Tuning a minibinder against a DUF1289 protein

The target, a DUF1289 domain-containing protein from unclassified Gammaproteobacteria: MSVLSPCISVCLHDPATDYCYGCGRTRAEIQTWKSPQTDQEWKTKNLEEIKARLSGFQHEAFERSYAYKKKHGVSPIKELKLKGEYK

The starting minibinder, 93 residues long: SDEEDRDIILETMILMIKAIARRVERLIAEIEAAGDDVSESIRALRRLLEVLEDFYEILRKYSDSPEAREIRKDIRKLIDKARKALRRYSDDD

Modelled complex:
């Protein structure tokens, strides 16, 4: 089973932690996700790590976004960006 | 349904706005309090303000409910507060 990328189209990082404000990954982790050599077990473990980094509104936003992405193929924020260009 | 999807998208955006707003408040406080280690905080704040401007425009286009209007007002107020904090740190060298 392939693990869906946790990217939810925020793409901005905290200067102190390097965690993405959307998905919680560091820039290095994002590169690891992009590598074709990275196995699915590592991705599953990393998903658990990033969920542990997220709290409060950020955690809720990520969980909703990821569930939506599983269903629709794109994150809610990505979908708004795509739709917003023609409105 | 499309209506349920629109509601989920809007609610998710509102949650993200709240998360980003909390981070912006913390960055403002760091910038106002810190001496010699604020350059990364300034860059992060400026990038997050761009995101808040984007969310403001998305809300304006997609909803004019009382909740959406209140959130847009809160976003504008926070952007103004952040810009005031940033005035000491000119982006032009």
């Amino acid at each position: 089973m392939s693990v869906l990328s946790p990217c939810i189209s925020v793409c901005l990082h905290d200067p102190a932690t390097d965690y993405c404000y959307g998905c919680g990954r560091t820039r290095a982790e994002i590169q690891t996700w992009k590598s074709p050599q990275t196995d699915q077990e590592w991705k599953t473990k990393n998903l658990e790590e990033i969920k542990a980094r997220l709290s409060g509104f950020q955690h809720e936003a990520f969980e909703r976004s990821y569930a939506y992405k599983k269903k629709h193929g794109v994150s809610p924020i990505k979908e708004l960006k795509l739709k917003g260009e023609y409105k | 349904s499309d209506e349920e999807d629109r509601d989920i998208i809007l609610e998710t955006m509102i949650l993200m706005i709240k998360a980003i707003a909390r981070r912006v408040e913390r960055l403002i406080a760091e910038i106002e309090a810190a001496g010699d280690d604020v350059s990364e905080s300034i860059r992060a704040l400026r990038r997050l303000l761009e995101v808040l401007e984007d969310f403001y425009e998305i809300l304006r286009k997609y909803s004019d409910s009382p909740e959406a209007r209140e959130i847009r007002k809160d976003i504008r107020k926070l952007i103004d507060k952040a810009r005031k904090a940033l005035r000491r740190y000119s982006d032009d060298d």

The binder meets the target with two helices. Helix 1 lies along the target's helical residues from Phe57 to Tyr68 and from Pro76 to Leu80. Helix 2 also reaches target Ile77 and Leu80, along with a loop region holding Leu12, Pro15 and Tyr21. All structures and binding effects here come from prediction, not measurement.

Each round makes substitutions in the baseline, the best binder so far, and compares the result with it.

Round 1. Problem: Would Leu15Lys/Tyr62Val give a better binder? Solution: No, a worse one is predicted. In helix 1, Leu15 rests against target Glu60, Ala61 and Arg64, whereas lysine touches only Phe57. In helix 2, valine keeps Tyr62's contact with target Leu80. The binder shifts, and its Lys18 and Arg22 leave target Phe57. Disturbed packing at 15 is a plausible cause, but the substitutions are not tested separately.

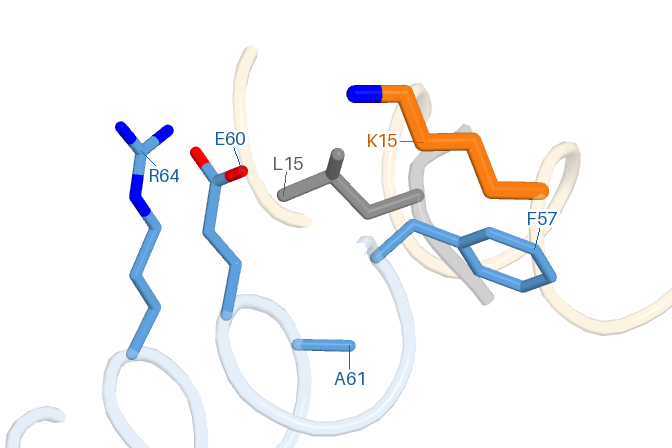
Leu15Lys beside target Phe57, Glu60, Ala61 and Arg64, with the old side chain gray, the new one orange and target residues blue. Each close-up shows one of several predicted models, with close polar atoms joined by dashes; the text counts only contacts that most of the models share.

Round 2. Problem: Does Ile9Glu push affinity up or down? Solution: Down, by prediction. Ile9, in helix 1, nestles among target Tyr68, Pro76, Glu79 and Leu80. The variant cannot be placed reliably, so its contacts are unknown. A negative charge beside target Glu79 may well be unwelcome.

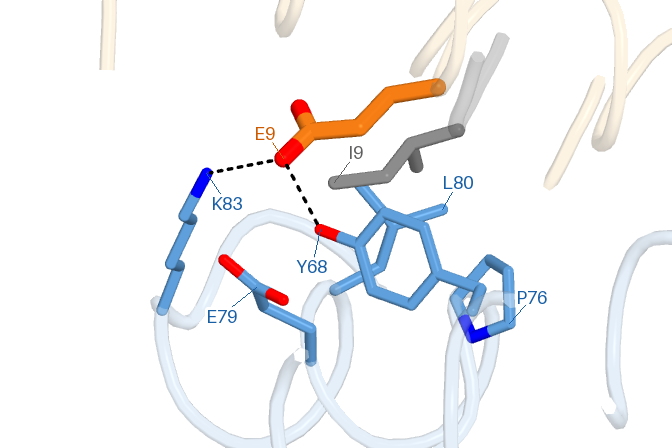
Ile9Glu with target Tyr68, Pro76, Glu79, Leu80 and Lys83.

Round 3. Problem: What happens to binding with Ile9Arg/Leu15Glu? Solution: Predicted binding falls sharply. Both nonpolar anchors become charged, and no dependable bound structure emerges. Glutamate at 15 could repel target Glu60 and sacrifice leucine's packing, though this pair cannot tell us which substitution is responsible.

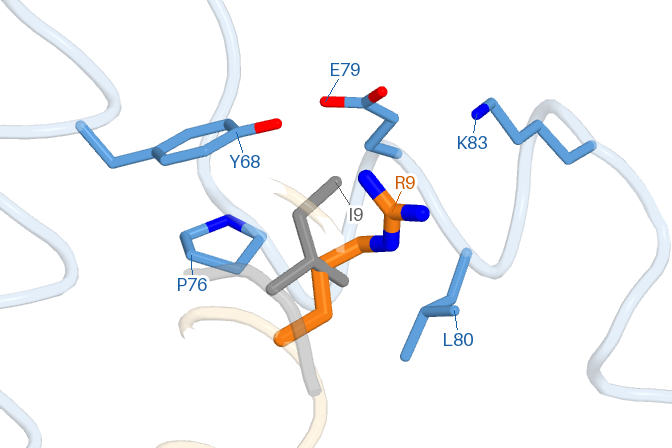
Ile9Arg with target Tyr68, Pro76, Glu79, Leu80 and Lys83.

Round 4. Problem: Should Leu48Gln be avoided? Solution: Yes, modelled binding drops. Leu48, in helix 2, lies against target Leu12 and Tyr21. Glutamine adds a hydrogen bond to Tyr21 but loses target Leu12, as does binder Arg47. The polar bond apparently cannot repay the lost nonpolar contact.

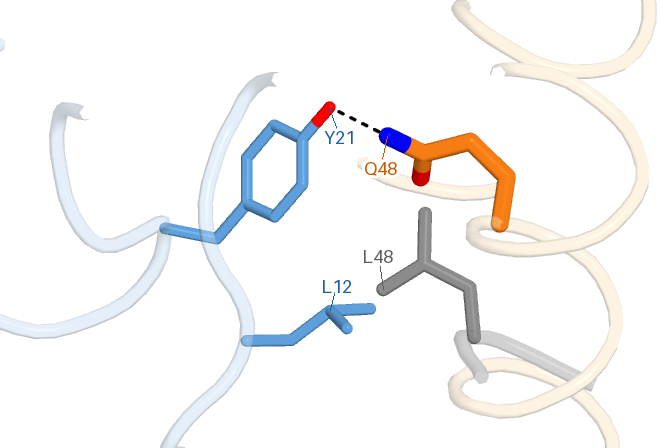
Leu48Gln with target Leu12 and Tyr21.

Round 5. Problem: Would Phe55Val be preferred over the baseline? Solution: No, the baseline is expected to bind better. Phe55 extends from helix 2 to target Ile77, while valine makes no lasting contact with the target. It is probably too short to span the gap.

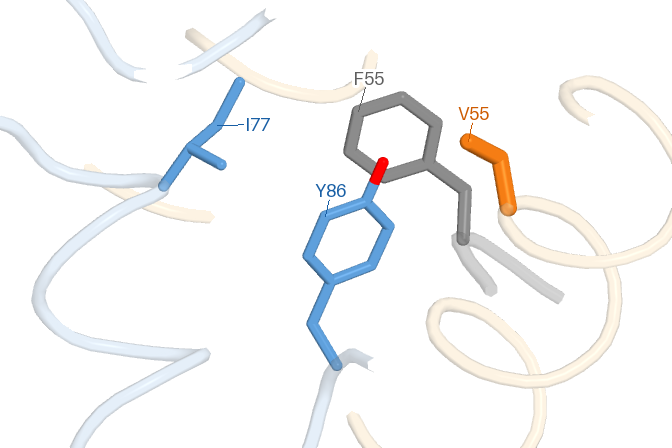
Phe55Val with target Ile77 and Tyr86.

Round 6. Problem: Would Asp5Val make a better binder? Solution: No, it is predicted to be worse. Asp5, early in helix 1, only grazes target Tyr68 and His72. Valine settles against Tyr68, but binder Ile9 loses that ring and binder Thr12 loses target Pro76. Despite gains elsewhere, including binder Tyr62 bonding to target Glu85, the new packing may displace more useful contacts.

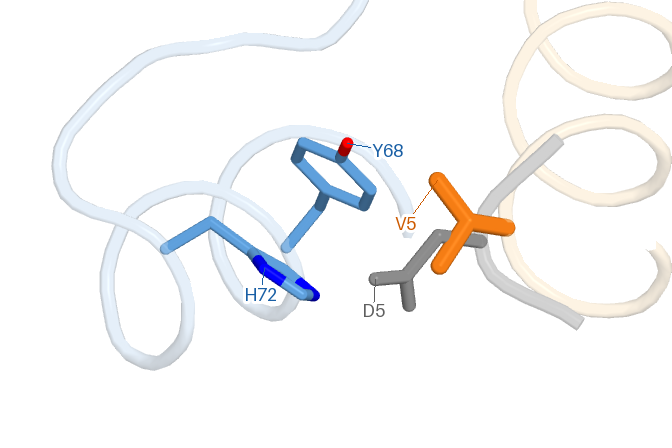
Asp5Val with target Tyr68 and His72.

Round 7. Problem: Which way does Met16Ile move affinity? Solution: Neither way, the prediction suggests. Met16, in helix 1, touches target Val10 and Ile77. Isoleucine keeps Val10 and trades Ile77 for Ala61, seemingly an even exchange of nonpolar contacts. The starting design remains the baseline.

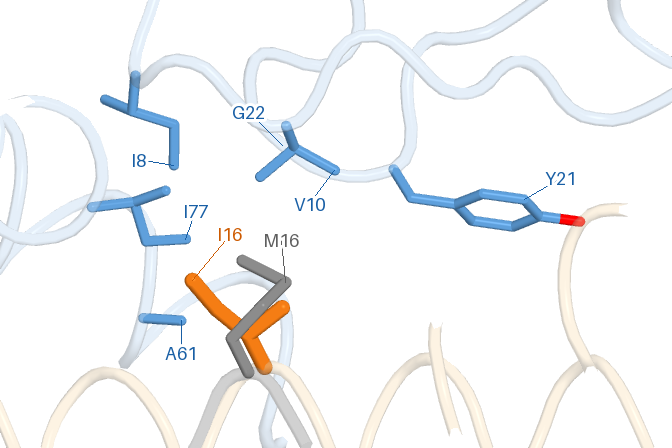
Met16Ile with target Val10, Tyr21, Ala61 and Ile77 among the surrounding residues.

Round 8. Problem: Suppose Lys61Ser is introduced. What happens to binding? Solution: Computed binding increases. Lys61, in helix 2, donates a hydrogen bond to the backbone of target Gly84, while serine has no persistent partner on the target. The contacts do not explain the gain. Ser61 joins the baseline.

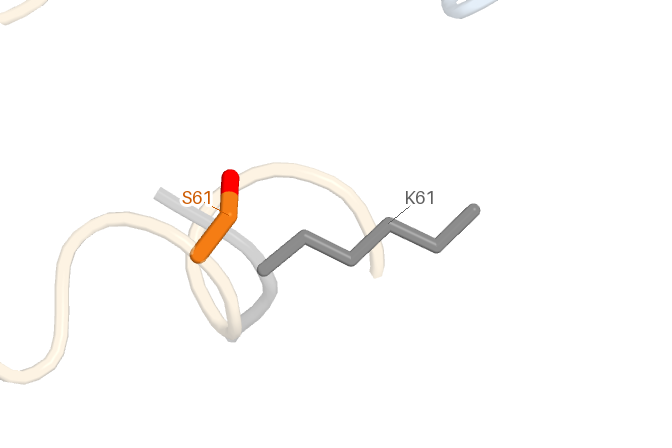
Lys61Ser, with the old binder laid onto the new pose and no target residue near enough to draw.

Round 9. Problem: Is Ile8Glu one to avoid? Solution: No, it boosts predicted binding. Ile8, in helix 1, leans on target Tyr68. Glutamate preserves that contact and forms a salt bridge with target Arg64, although binder Leu15 loses touch with that arginine. The gain likely comes from adding a complementary charge while still covering the ring. Glu8 is carried forward.

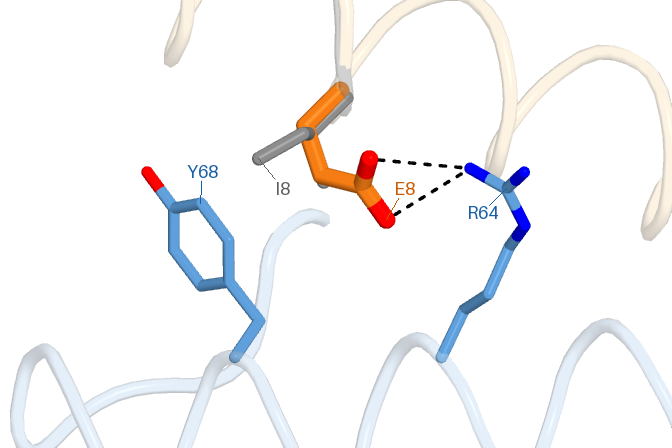
Ile8Glu with target Arg64 and Tyr68.

Round 10. Problem: Would Glu40Lys engage the target better than the baseline? Solution: No, neither is predicted to have the edge. Glu40, in helix 2, just brushes target Pro15, and lysine makes fuller contact with it. A proline side chain offers no charge to pair with, which may be why the reversal matters little. Glu40 stays.

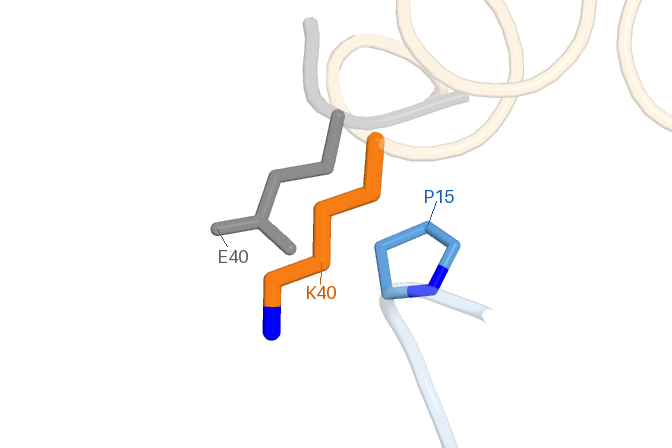
Glu40Lys with target Pro15.

Round 11. Problem: Would Ala44Pro yield a better binder? Solution: No, an equivalent one by prediction. Alanine and proline both sit against target Pro15. Proline often strains a helix, but this spot in helix 2 appears to tolerate it. The baseline keeps Ala44.

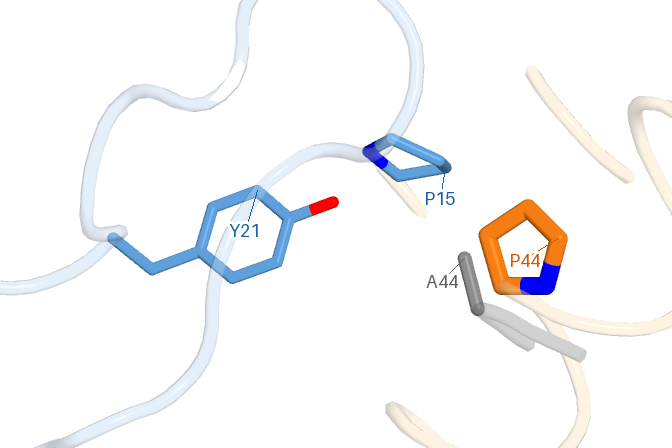
Ala44Pro with target Pro15 and Tyr21.

Round 12. Problem: Does Met16Leu/Lys18Val raise or lower affinity? Solution: It lowers predicted affinity. In this baseline Met16 touches target Ile77, and leucine adds Val10 and Ala61. Nearby, valine retains Lys18's contact with target Phe57. The contacts leave the decline unexplained. Valine's poor fit to helices might contribute, but neither substitution is isolated, and both are dropped.

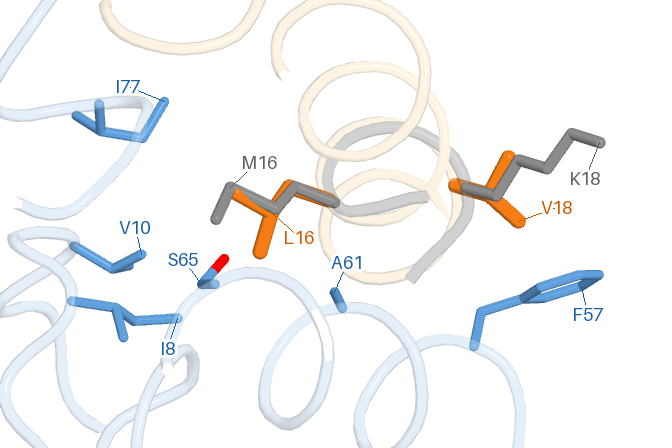
Met16Leu/Lys18Val with target Val10, Phe57, Ala61 and Ile77 among the surrounding residues.

Round 13. Problem: What does Leu48Phe do to binding? Solution: Modelled binding increases. By now Leu48 reaches only target Tyr21, whereas phenylalanine covers both Tyr21 and Leu12. Binder Ile20 also gains target Leu12, and binder Met13 meets target Leu80. Together with round 4, this suggests the loop patch rewards a broad nonpolar side chain. Phe48 enters the baseline.

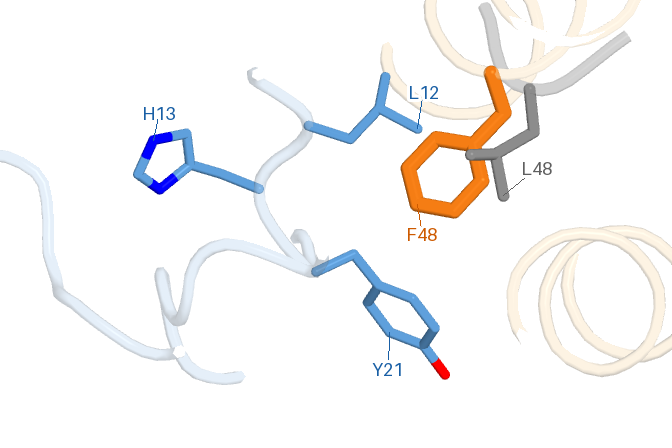
Leu48Phe with target Leu12, His13 and Tyr21.

Round 14. Problem: Should Phe55Arg be avoided? Solution: Not necessarily, as its predicted effect is neutral. Like phenylalanine, and unlike valine, arginine reaches target Ile77. It adds a hydrogen bond to the backbone of target Ser9 but brings positive charge near target Lys81, and these effects may cancel. Reach seems to matter more here than an aromatic ring. Phe55 stays.

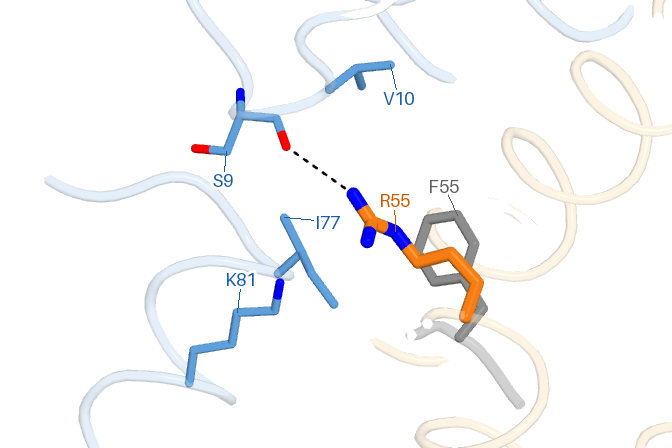
Phe55Arg with target Ser9, Val10, Ile77 and Lys81.

Round 15. Problem: Would Ile9Arg/Val51Thr be preferred over the baseline? Solution: Yes, it is predicted to bind better. Arginine keeps isoleucine's contacts with target Tyr68, Pro76, Glu79 and Leu80. It also hydrogen-bonds to Tyr68 and forms a salt bridge with Glu79, despite the nearby positive charge of target Lys83. In helix 2, threonine preserves Val51's contact with target Leu12.

Arginine's long stem and charged tip offer a plausible explanation, but the credit belongs to the pair. Round 3 included the same arginine with Leu15Glu on an earlier baseline, so that setback may reflect its partner or its surroundings. Both Arg9 and Thr51 are kept.

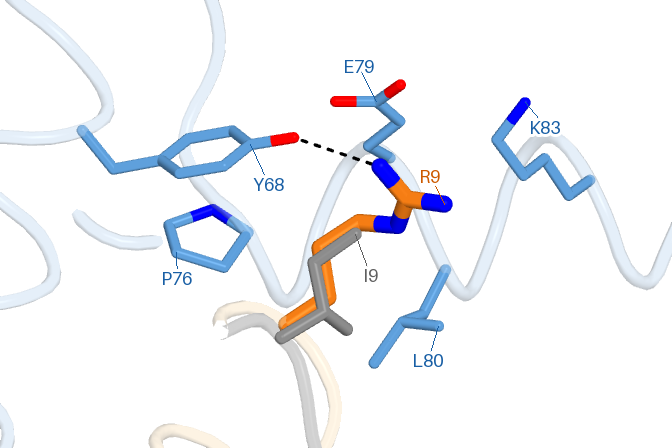
Ile9Arg with target Tyr68, Pro76, Glu79, Leu80 and Lys83.

Round 16. Problem: Would Glu11Arg give a better binder? Solution: No, the prediction is about the same. Glu11, in helix 1, forms a salt bridge with target Arg64. Arginine merely rests against that residue, and binder Leu15 loses contact with it. The bridge seems dispensable, perhaps because binder Glu8 already pairs with Arg64. Glu11 stays.

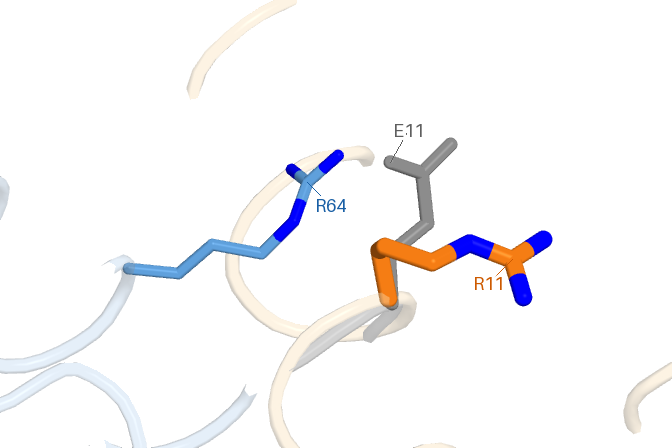
Glu11Arg with target Arg64.

The best design overall comes from round 15 and carries Ile8Glu/Ile9Arg/Leu48Phe/Val51Thr/Lys61Ser. It is predicted to bind far better than the start, with a confidently modelled interface.

Its sequence: SDEEDRDERLETMILMIKAIARRVERLIAEIEAAGDDVSESIRALRRFLETLEDFYEILRSYSDSPEAREIRKDIRKLIDKARKALRRYSDDD

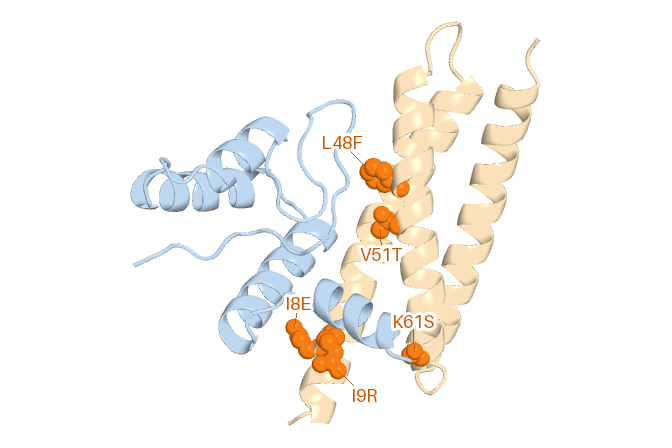
The final complex, with the target pale blue, the binder pale orange and side chains that differ from the start as orange spheres.

So what does this target want? On binder helix 1, the predictions favor side chains that combine packing with a matching charge: glutamate at 8 for target Tyr68 and Arg64, and arginine at 9 for the patch around target Glu79, the latter favored alongside Thr51. They support keeping Leu15 against target Ala61 and its neighbors, with a nonpolar methionine or isoleucine at 16.

On helix 2, they favor a large nonpolar ring at 48 across target Leu12 and Tyr21, enough length at 55 to reach target Ile77, and serine over lysine at 61. Binder positions 11, 40 and 44 tolerate the changes tried.

The predictions argue against glutamate at 9, glutamine at 48 and valine at 5 or 55. Charged residues at 15 and the Met16Leu/Lys18Val combination also look unfavorable, though that evidence comes only from paired substitutions. Across this surface, a new polar bond looks most promising when the packing around it survives.